# Side Chains Against a Ferritin/DPS Domain: Worked Problems

The target is a bacterial Ferritin/DPS domain-containing protein, and the binder is an 81-residue minibinder.

Target sequence: MATKTIAQELSAENSPDSPIVASLRRQVANAFVLYANYKHYHWQTYGPLFRDLHKLFDKFADAVLDSLDPLAERVRMIGQDPPAHPIETMDIASVSAAASHLSPHDMLQEANRNELVVVKEMRQAARLADEHGDPGTVDLFSRLVQIHEKHEWWLRDMLRKRDGLCT

Starting binder sequence: DEEEAEIAKLSRDKKELYLLIELLFLEHRRRKLKKDGDDEDSEEEIEEIDKQKEEVYEAMEENGFDDMKRPFKADVEDDDQ

Folding the sequences together gives this model.
């Protein structure tokens, strides 16, 4: 028997139907969709808070984009492939694509709902990775979930019924 | 051609998502080549990726997304927009 490499051993343990691989692939897809959503909101926002929302949505897009390489490379480190095509990516993602013609308020609500989906899924995936003895994936999701926890916090506070400007 | 037919079947919202995700795939591959590659074949692939990105930008304009900035062309300059 030939000696297996570490990559071969990891691939045999983390087959394409592994729930860890499925979780990582889904979060790669969610990062793609969230990035596209935030660019859409960035281009489509309007109103008295335009300057703030325009910059906020672009900054959120950049932060989500920065998570993409770590996620995709982790799938490759485990010996599997991240999503490779836009249609496959759109099918795998669990967050909702941005709807057209939302008000800025509804953009914030949609973004907040999507960030909550990601936070819940990443917390679940970290627990799953821990149960499977995969500390690298635990560490990754623990770091990346903080991006979405911050986004959820800011969106939630922007959605408060009183804006602090009118009394 | 087959990709163009798939795009044509999508609703307007899904076309925008498709095109943006395609740009991300191209940019991700481009960044990997610049980080890991440093030879003539990598430079040729980067040039091909940039050509493909221009085709996607053109598709965005043709579908009425012409108000969009061009993601990944001038990352530093777009901070102030």
């Amino acid at each position: 028997m030939a000696t297996k490499t570490i990559a071969q051993e990891l691939s045999a343990e983390n087959s394409p139907d592994s729930p860890i691989v499925a979780s990582l692939r889904r979060q790669v897809a969610n990062a793609f969709v969230l990035y596209a959503n935030y660019k859409h909101y960035h281009w489509q926002t309007y109103g008295p808070l335009f300057r703030d929302l325009h910059k906020l949505f672009d900054k959120f897009a950049d932060a989500v984009l920065d998570s993409l390489d770590p996620l995709a490379e982790r799938v490759r480190m485990i010996g599997q492939d991240p999503p490779a095509h836009p249609i496959e990516t759109m099918d795998i993602a669990s967050v909702s694509a941005a709807a057209s013609h939302l008000s800025p308020h509804d953009m914030l609500q949609e973004a907040n709902r999507n960030e909550l989906v990601v936070v819940k899924e990443m917390r679940q995936a970290a627990r799953l990775a821990d149960e499977h003895g995969d500390p690298g994936t635990v560490d990754l999701f623990s770091r990346l979930v903080q991006i979405h926890e911050k986004h959820e916090w800011w969106l939630r506070d922007m959605l408060r019924k009183r804006d602090g400007l009118c009394t | 051609d087959e990709e163009e037919a798939e795009i044509a079947k999508l609703s307007r919202d899904k076309k925008e998502l498709y095109l943006l995700i395609e740009l991300l795939f191209l940019e991700h591959r481009r960044r990997k080549l610049k980080k890991d590659g440093d030879d003539e074949d990598s430079e040729e692939e980067i040039e091909e990726i940039d050509k493909q990105k221009e085709e996607v930008y053109e598709a965005m304009e043709e579908n009425g997304f012409d108000d969009m900035k061009r993601p990944f062309k001038a990352d530093v300059e777009d901070d102030d927009q």

Every structure here is a computer model, and every statement about binding is inferred from such models; nothing has been measured in a laboratory.

## 1. E2R, F25M and H28Y

The starting design is the first incumbent. On its helix 2, F25 packs against the target's F32, P83, A84, H85 and P86, while H28 hydrogen-bonds to the target's D69. E2, on helix 1, has no steady target contact. What happens when all three change together?

Prediction: the trial design is a better predicted binder and becomes the incumbent, carrying all three changes. M25 keeps every one of F25's contacts except P83, and Y28 now packs on D69. R2 still touches nothing steadily. A plausible inference is that flexible, greasy methionine suits this patch, but the trial cannot say which change helps.

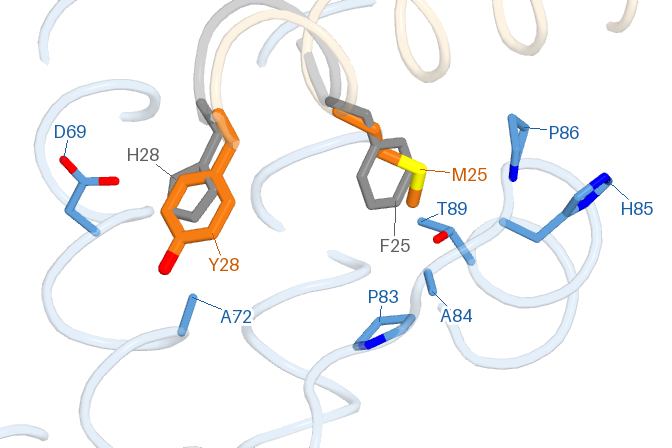
Close-up of F25M and H28Y near the target's D69, H85 and P86, with the old side chains gray, the new ones orange and the target's residues blue. These views use one predicted model apiece and draw its polar contacts as dashes; the description keeps to bonds found in a majority of the models.

## 2. D13L and L17F

Both positions are on helix 2. D13 packs on the target's A99 and hydrogen-bonds to S100, including its backbone. L17 packs on the target's V33 and M90. Can a greasy residue replace the first, and a larger aromatic one the second?

Prediction: computed binding goes down sharply, and the incumbent stays. The model no longer settles on a trustworthy placement, so there are no new contacts to read. One likely factor is that leucine cannot make the hydrogen bonds D13 made, though L17F may share the blame.

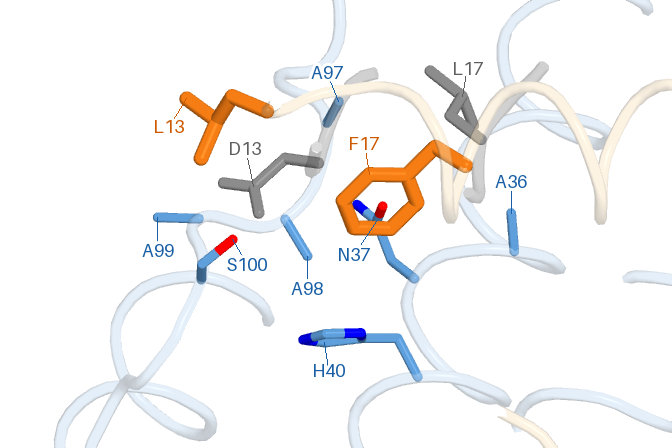
Close-up of D13L and L17F, with the target's A36, N37, H40 and A97 to S100 drawn.

## 3. E16Y and L24K

E16, on helix 2, hydrogen-bonds to the target's H40 and packs on it. L24, two turns further along, packs on the target's F32, Y35 and L65. How does the design fare with a tyrosine at the first position and a lysine at the second?

Prediction: the pair ranks far lower than the incumbent, which is kept. The binder's position becomes too uncertain to interpret. L24K probably contributes, since it puts a positive charge where leucine met mostly greasy and aromatic side chains, but E16Y is not tested separately.

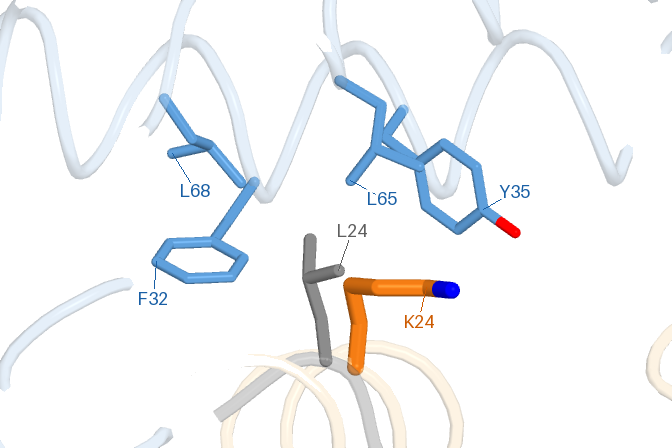
Close-up of L24K, with the target's F32, Y35, L65 and L68 drawn.

## 4. E6S, I21W and M25W

E6, on helix 1, packs on the target's I87. On helix 2, I21 packs on F32, P86 and T89, and M25 on F32, A84, H85 and P86. Is there room for two tryptophans here?

Prediction: this is a much poorer predicted binder, and the incumbent is unchanged. No dependable arrangement of the two proteins emerges. Two much larger side chains in neighboring contact areas may be too bulky for this surface; the part played by E6S is unknown.

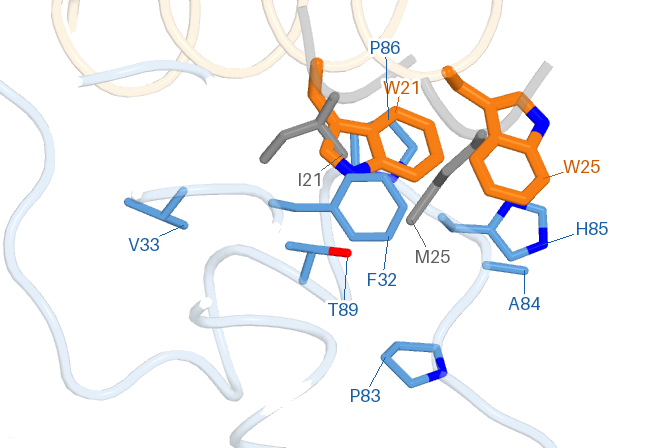
Close-up of I21W and M25W, with the target's F32, V33, P83 to P86 and T89 drawn.

## 5. L17F and M68D

L17F returns, this time with D13 left alone. L17 still packs on the target's V33 and M90. Its partner is M68 on helix 4, which has no steady target contact in the incumbent. Does phenylalanine fare differently in this company?

Prediction: the combination is computed to be strongly unfavorable, so neither change is carried forward. Again the modelled complex is not reliable enough to show new contacts. The extra bulk of phenylalanine at position 17 is a reasonable suspect, although M68D also swaps a greasy side chain for a charged one.

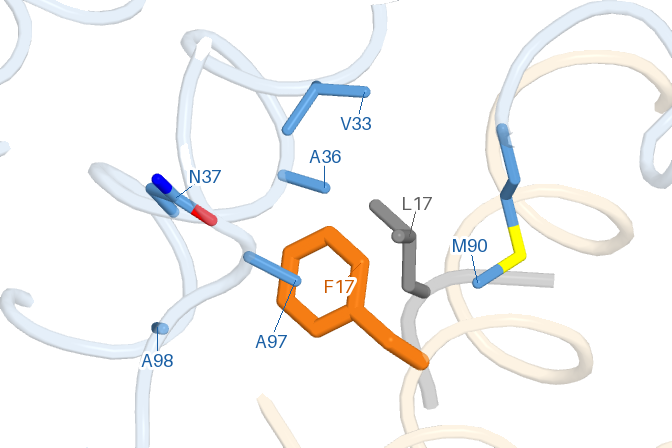
Close-up of L17F, with the target's V33, A36, N37, M90, A97 and A98 drawn.

## 6. Y18R and F72L

Y18, on helix 2, packs on the target's H85, P86, I87 and M90. F72, on helix 4, packs on the target's Y35. What if the first becomes arginine and the second leucine?

Prediction: the trial design ranks far below the incumbent, which remains in place. The model loses confidence in where the binder sits. Arginine's charge is probably a poor match for a patch that includes P86, I87 and M90, but F72L could also matter.

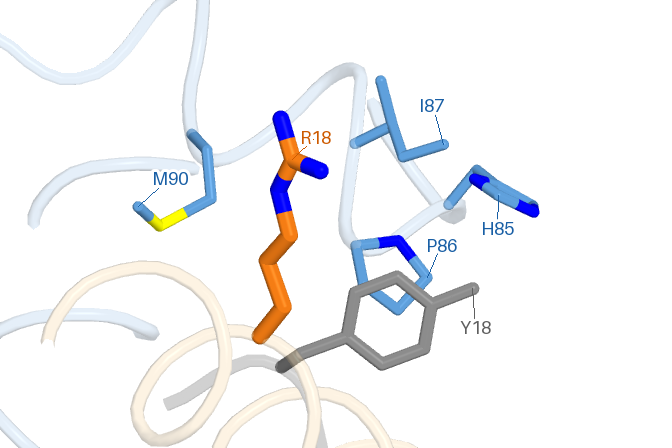
Close-up of Y18R, with the target's H85, P86, I87 and M90 drawn.

## 7. E16Q and M25F

E16 hydrogen-bonds to and packs on the target's H40. M25 packs on F32, A84, H85 and P86. Here E16 loses its charge but stays nearly the same size, and M25 goes back to the starting phenylalanine. Does the design hold its rank?

Prediction: it is a poorer predicted binder, by a plain margin rather than a large one, and the incumbent stays. F25 touches the same four target residues as M25, but Q16 makes only slight contact with H40, and E22 loses its packing on P86. The weakened link to H40 may be part of the cost.

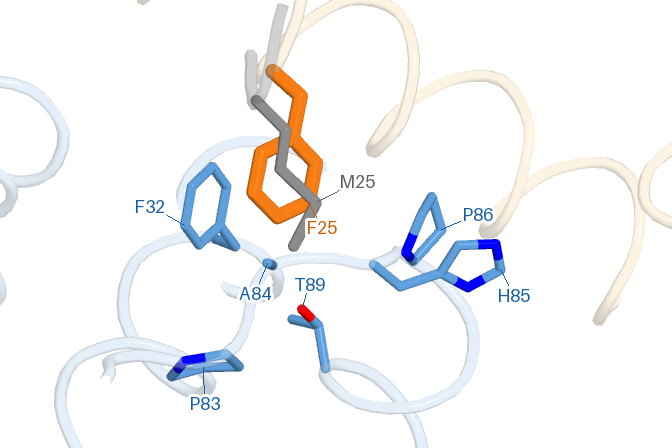
Close-up of M25F, with the target's F32, P83 to P86 and T89 drawn.

## 8. D13N and E43Q

D13 packs on the target's A99 and hydrogen-bonds to S100, including its backbone. E43, on helix 3, has no steady target contact. Both acids become their neutral amides. Is the negative charge at position 13 needed?

Prediction: computed binding goes up, and D13N and E43Q join the incumbent. N13 now hydrogen-bonds to the backbone of A98, and Q43 still touches nothing steadily. Elsewhere, E3 gains a hydrogen bond to H85 and packs on it, while P71 loses W43. It seems that position 13 can do without charge if it stays polar.

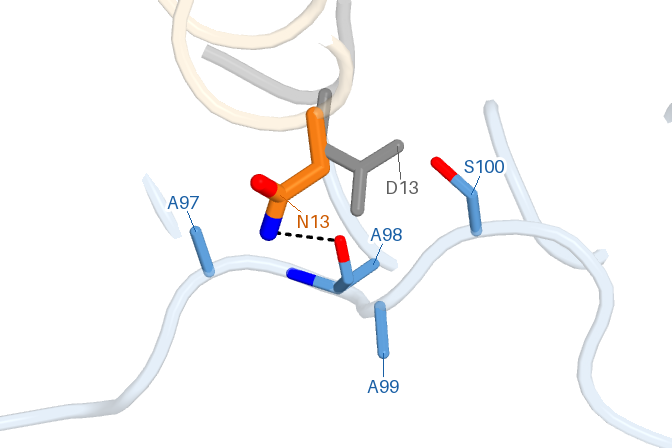
Close-up of D13N, with the target's A97, A98, A99 and S100 drawn.

## 9. E16D, Y18F and M25F

All three positions are on helix 2. E16 hydrogen-bonds to and packs on the target's H40, Y18 packs on P86, I87 and M90, and M25 packs on F32, A84, H85 and P86. What does this set of modest swaps do?

Prediction: the trial design ranks far lower, and the incumbent is retained. The predicted complex is too uncertain for its contacts to be read. Aspartate keeps the charge of E16 but is shorter, so it may not reach H40 as well; the three changes cannot be separated.

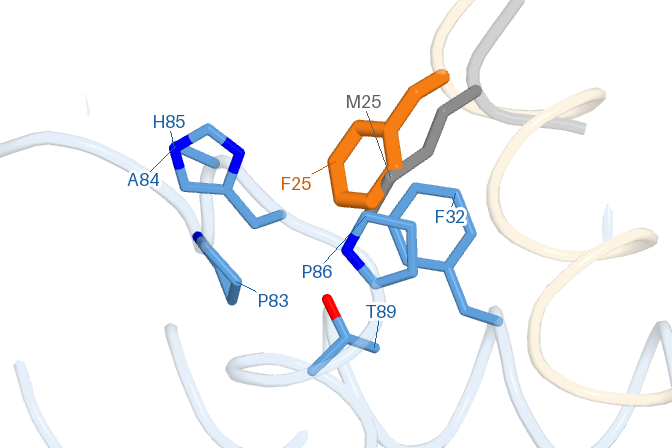
Close-up of M25F, with the target's F32, P83 to P86 and T89 drawn.

## 10. L17Y and K69V

L17 packs on the target's V33 and M90. K69, on helix 4, packs on the target's W43. Could a tyrosine at position 17 make more of its surroundings?

Prediction: it touches more, yet the design is a far poorer predicted binder, and the incumbent stays. Y17 packs on V33, A36, M90 and A97 and hydrogen-bonds to N37 and to the backbone of V33. V69 has no steady contact. The whole binder shifts, however, and N13 and E3 lose their hydrogen bonds. The larger ring may be what forces the shift.

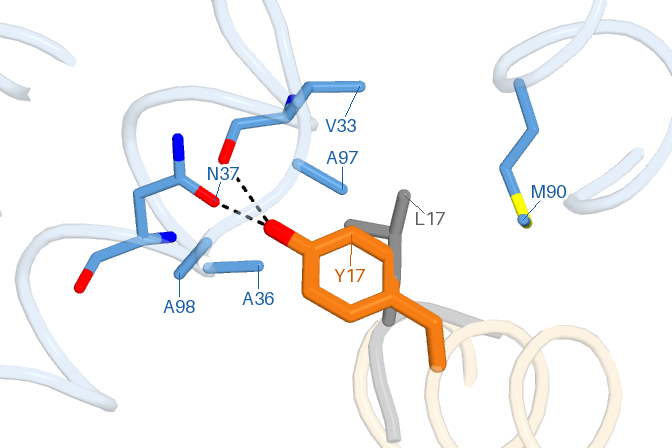
Close-up of L17Y, with the target's V33, A36, N37, M90, A97 and A98 drawn.

## 11. E3T, Y18F and P71G

E3, on helix 1, hydrogen-bonds to the target's H85 and packs on it. Y18 packs on P86, I87 and M90. P71, on helix 4, has no steady target contact. What follows when all three change?

Prediction: the trial design ranks far higher and becomes the incumbent with all three changes. F18 keeps Y18's contacts and adds H85. T3 has no steady contact, and G71 only grazes W43. M68 now packs on K39 and D67 on W43, though K32 loses a salt bridge with E73. Removing a hydroxyl beside greasy residues may help, but the contacts do not account for so large a gain.

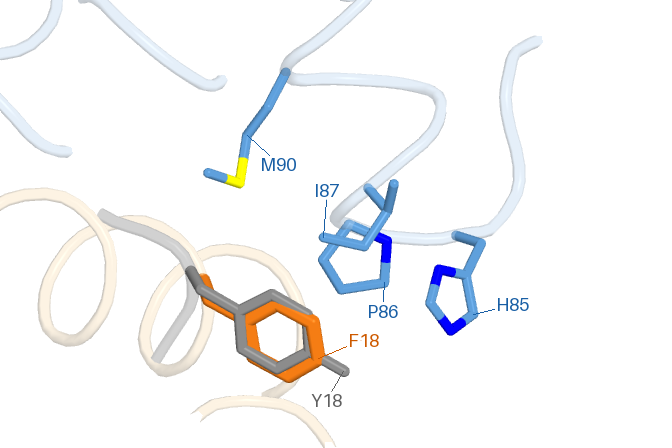
Close-up of Y18F, with the target's H85, P86, I87 and M90 drawn.

## 12. E16R, E22P and D75R

E16 hydrogen-bonds to and packs on the target's H40, and E22 packs on P86. D75, on helix 4, forms a salt bridge with the target's K39 but lies close to the like-charged D58. How does the interface respond to two arginines and a proline?

Prediction: the set is computed to be highly unfavorable, and the incumbent stands. No believable docked arrangement remains. Proline tends to disrupt helices, and E22 lies within helix 2, so E22P is a likely contributor; the arginines may add to the damage.

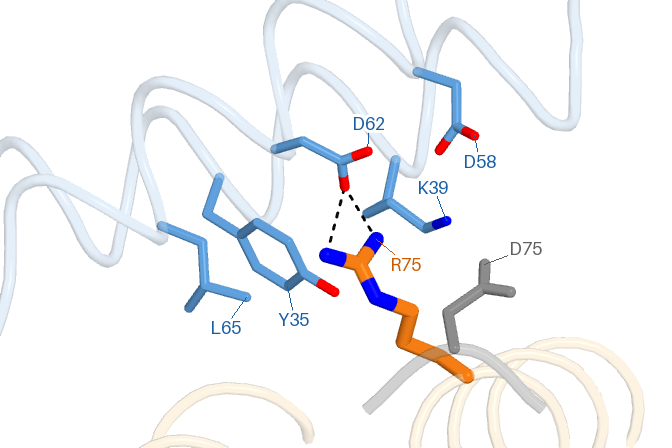
Close-up of D75R, with the target's Y35, K39, D58, D62 and L65 drawn.

## 13. L17A and K53Y

Larger residues have been tried at position 17; now comes a smaller one. L17 packs on the target's V33 and M90, while K53, on helix 3, has no steady target contact. Is alanine enough?

Prediction: computed binding goes down, plainly but not drastically, so the incumbent keeps L17. A17 only skims A36, M90 and A97, and Y53 touches nothing steadily. K14 also loses M90 and A97. Alanine is probably too small to fill leucine's place.

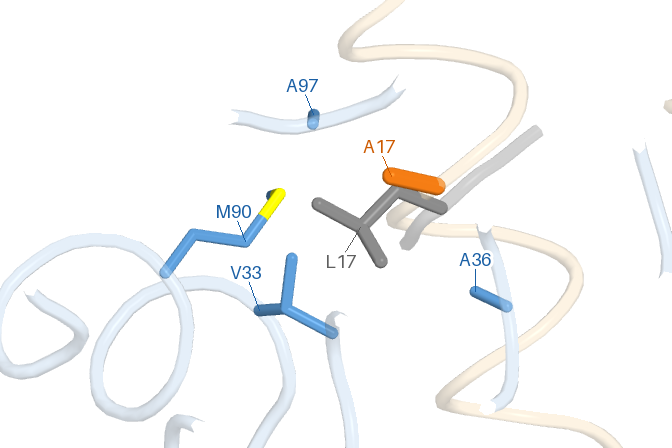
Close-up of L17A, with the target's V33, A36, M90 and A97 drawn.

## 14. E16Q, L20Y and M25Q

E16 hydrogen-bonds to and packs on the target's H40. L20 packs on Y35, A36 and K39, and M25 on F32, A84, H85 and P86. Can more polar side chains do the same work?

Prediction: this is a far poorer predicted binder, and the incumbent is unchanged. Yet many contacts survive: Q16 keeps its hydrogen bond, Y20 meets the same three residues, and Q25 loses P86 but hydrogen-bonds to T89. Polar glutamine may suit the greasy patch poorly, though the contacts alone do not explain the size of the drop.

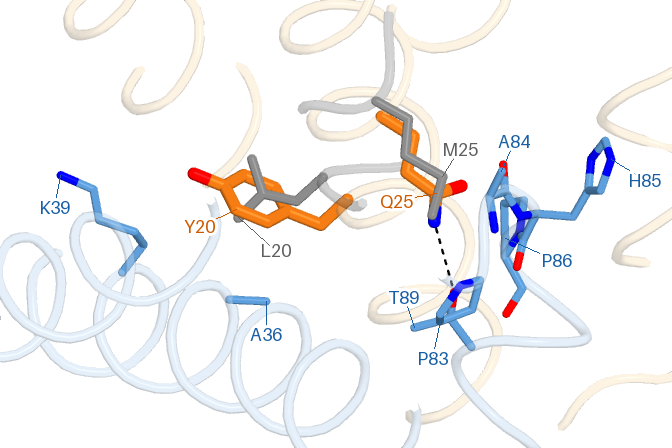
Close-up of L20Y and M25Q, with the target's A36, K39, P83 to P86 and T89 drawn.

## 15. E22K, D67Q and D75A

E22 packs on the target's P86, and D67, on helix 4, packs on W43. D75 has its salt bridge with K39 and its like-charged neighbor D58. Does removing three acids matter?

Prediction: hardly at all; the trial design ranks about level, and the incumbent is kept. K22 still packs on P86 and Q67 on W43, while A75 has no steady contact. At position 75, losing the attraction to K39 may be offset by losing the repulsion from D58.

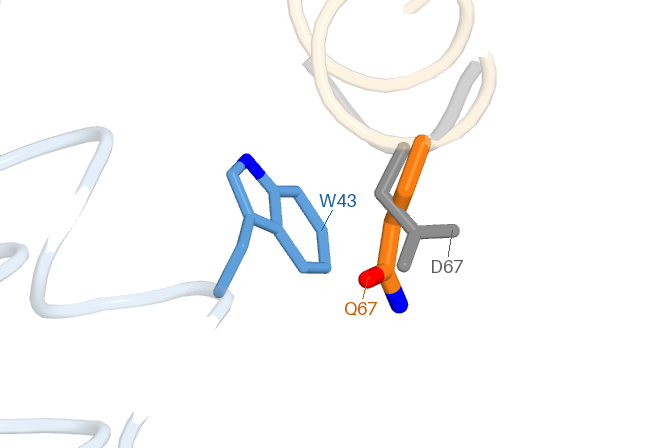
Close-up of D67Q, with the target's W43 drawn.

## 16. K14Q, L17W and E22D

K14 packs on the target's M90 and A97, L17 on V33 and M90, and E22 on P86. What becomes of the design with tryptophan at position 17 and milder swaps on either side?

Prediction: it ranks far lower, and the incumbent stays. W17 packs only on A97, Q14 has no steady contact, and D22 still packs on P86. The binder shifts, and E16 loses H40 altogether. Tryptophan is probably too large for leucine's place, though K14Q may contribute.

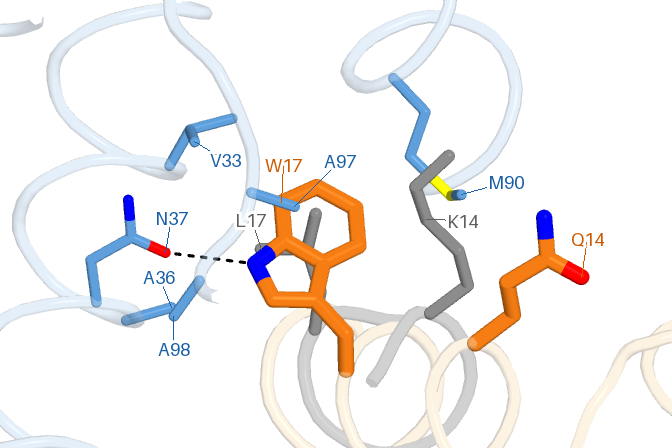
Close-up of K14Q and L17W, with the target's V33, A36, N37, M90, A97 and A98 drawn.

## The final design

The last incumbent is the overall best, and it is a far better predicted binder than the starting design. It carries E2R, E3T, D13N, Y18F, F25M, H28Y, E43Q and P71G.

Final binder sequence: DRTEAEIAKLSRNKKELFLLIELLMLEYRRRKLKKDGDDEDSQEEIEEIDKQKEEVYEAMEENGFDDMKRGFKADVEDDDQ

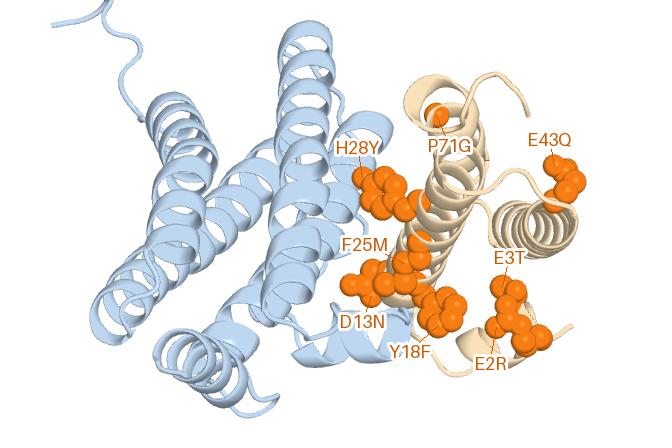
The whole final complex, with the target pale blue, the binder pale orange and the side chains that differ from the start shown as orange spheres.

## What this target wants from a binder

The predictions favor a binder whose helix 2 carries most of the interface. Its greasy core is L17, F18, L20, I21, L24 and M25, set against target residues such as F32, V33, Y35, P86, I87 and M90.

Position 17 gives the most consistent lesson: leucine outranks alanine, phenylalanine, tyrosine and tryptophan, each tried alongside another change. A medium-sized, greasy side chain is favored there, and extra contacts do not make up for a shifted binder. At position 25, methionine is favored over phenylalanine, tryptophan and glutamine, again only in combinations. Lysine at 24 and arginine at 18 appear in sharply poorer designs, which argues for avoiding charge there. Phenylalanine at 18 belongs to the best design, but also to one that fails in other company.

Around this core, the predictions favor selected polar contacts. Position 13 appears to want a polar side chain facing the target's A98 to S100 loop, with asparagine in the best design and leucine in a much poorer one. Glutamate at 16, beside the target's H40, is never improved on, though none of its replacements is tested alone.

The edges look more tolerant. Lysine at 22, glutamine at 67 and alanine at 75 together leave the ranking about level. Proline at 22 and arginine at 75 are best avoided, with the caution that both were tried in the same trial.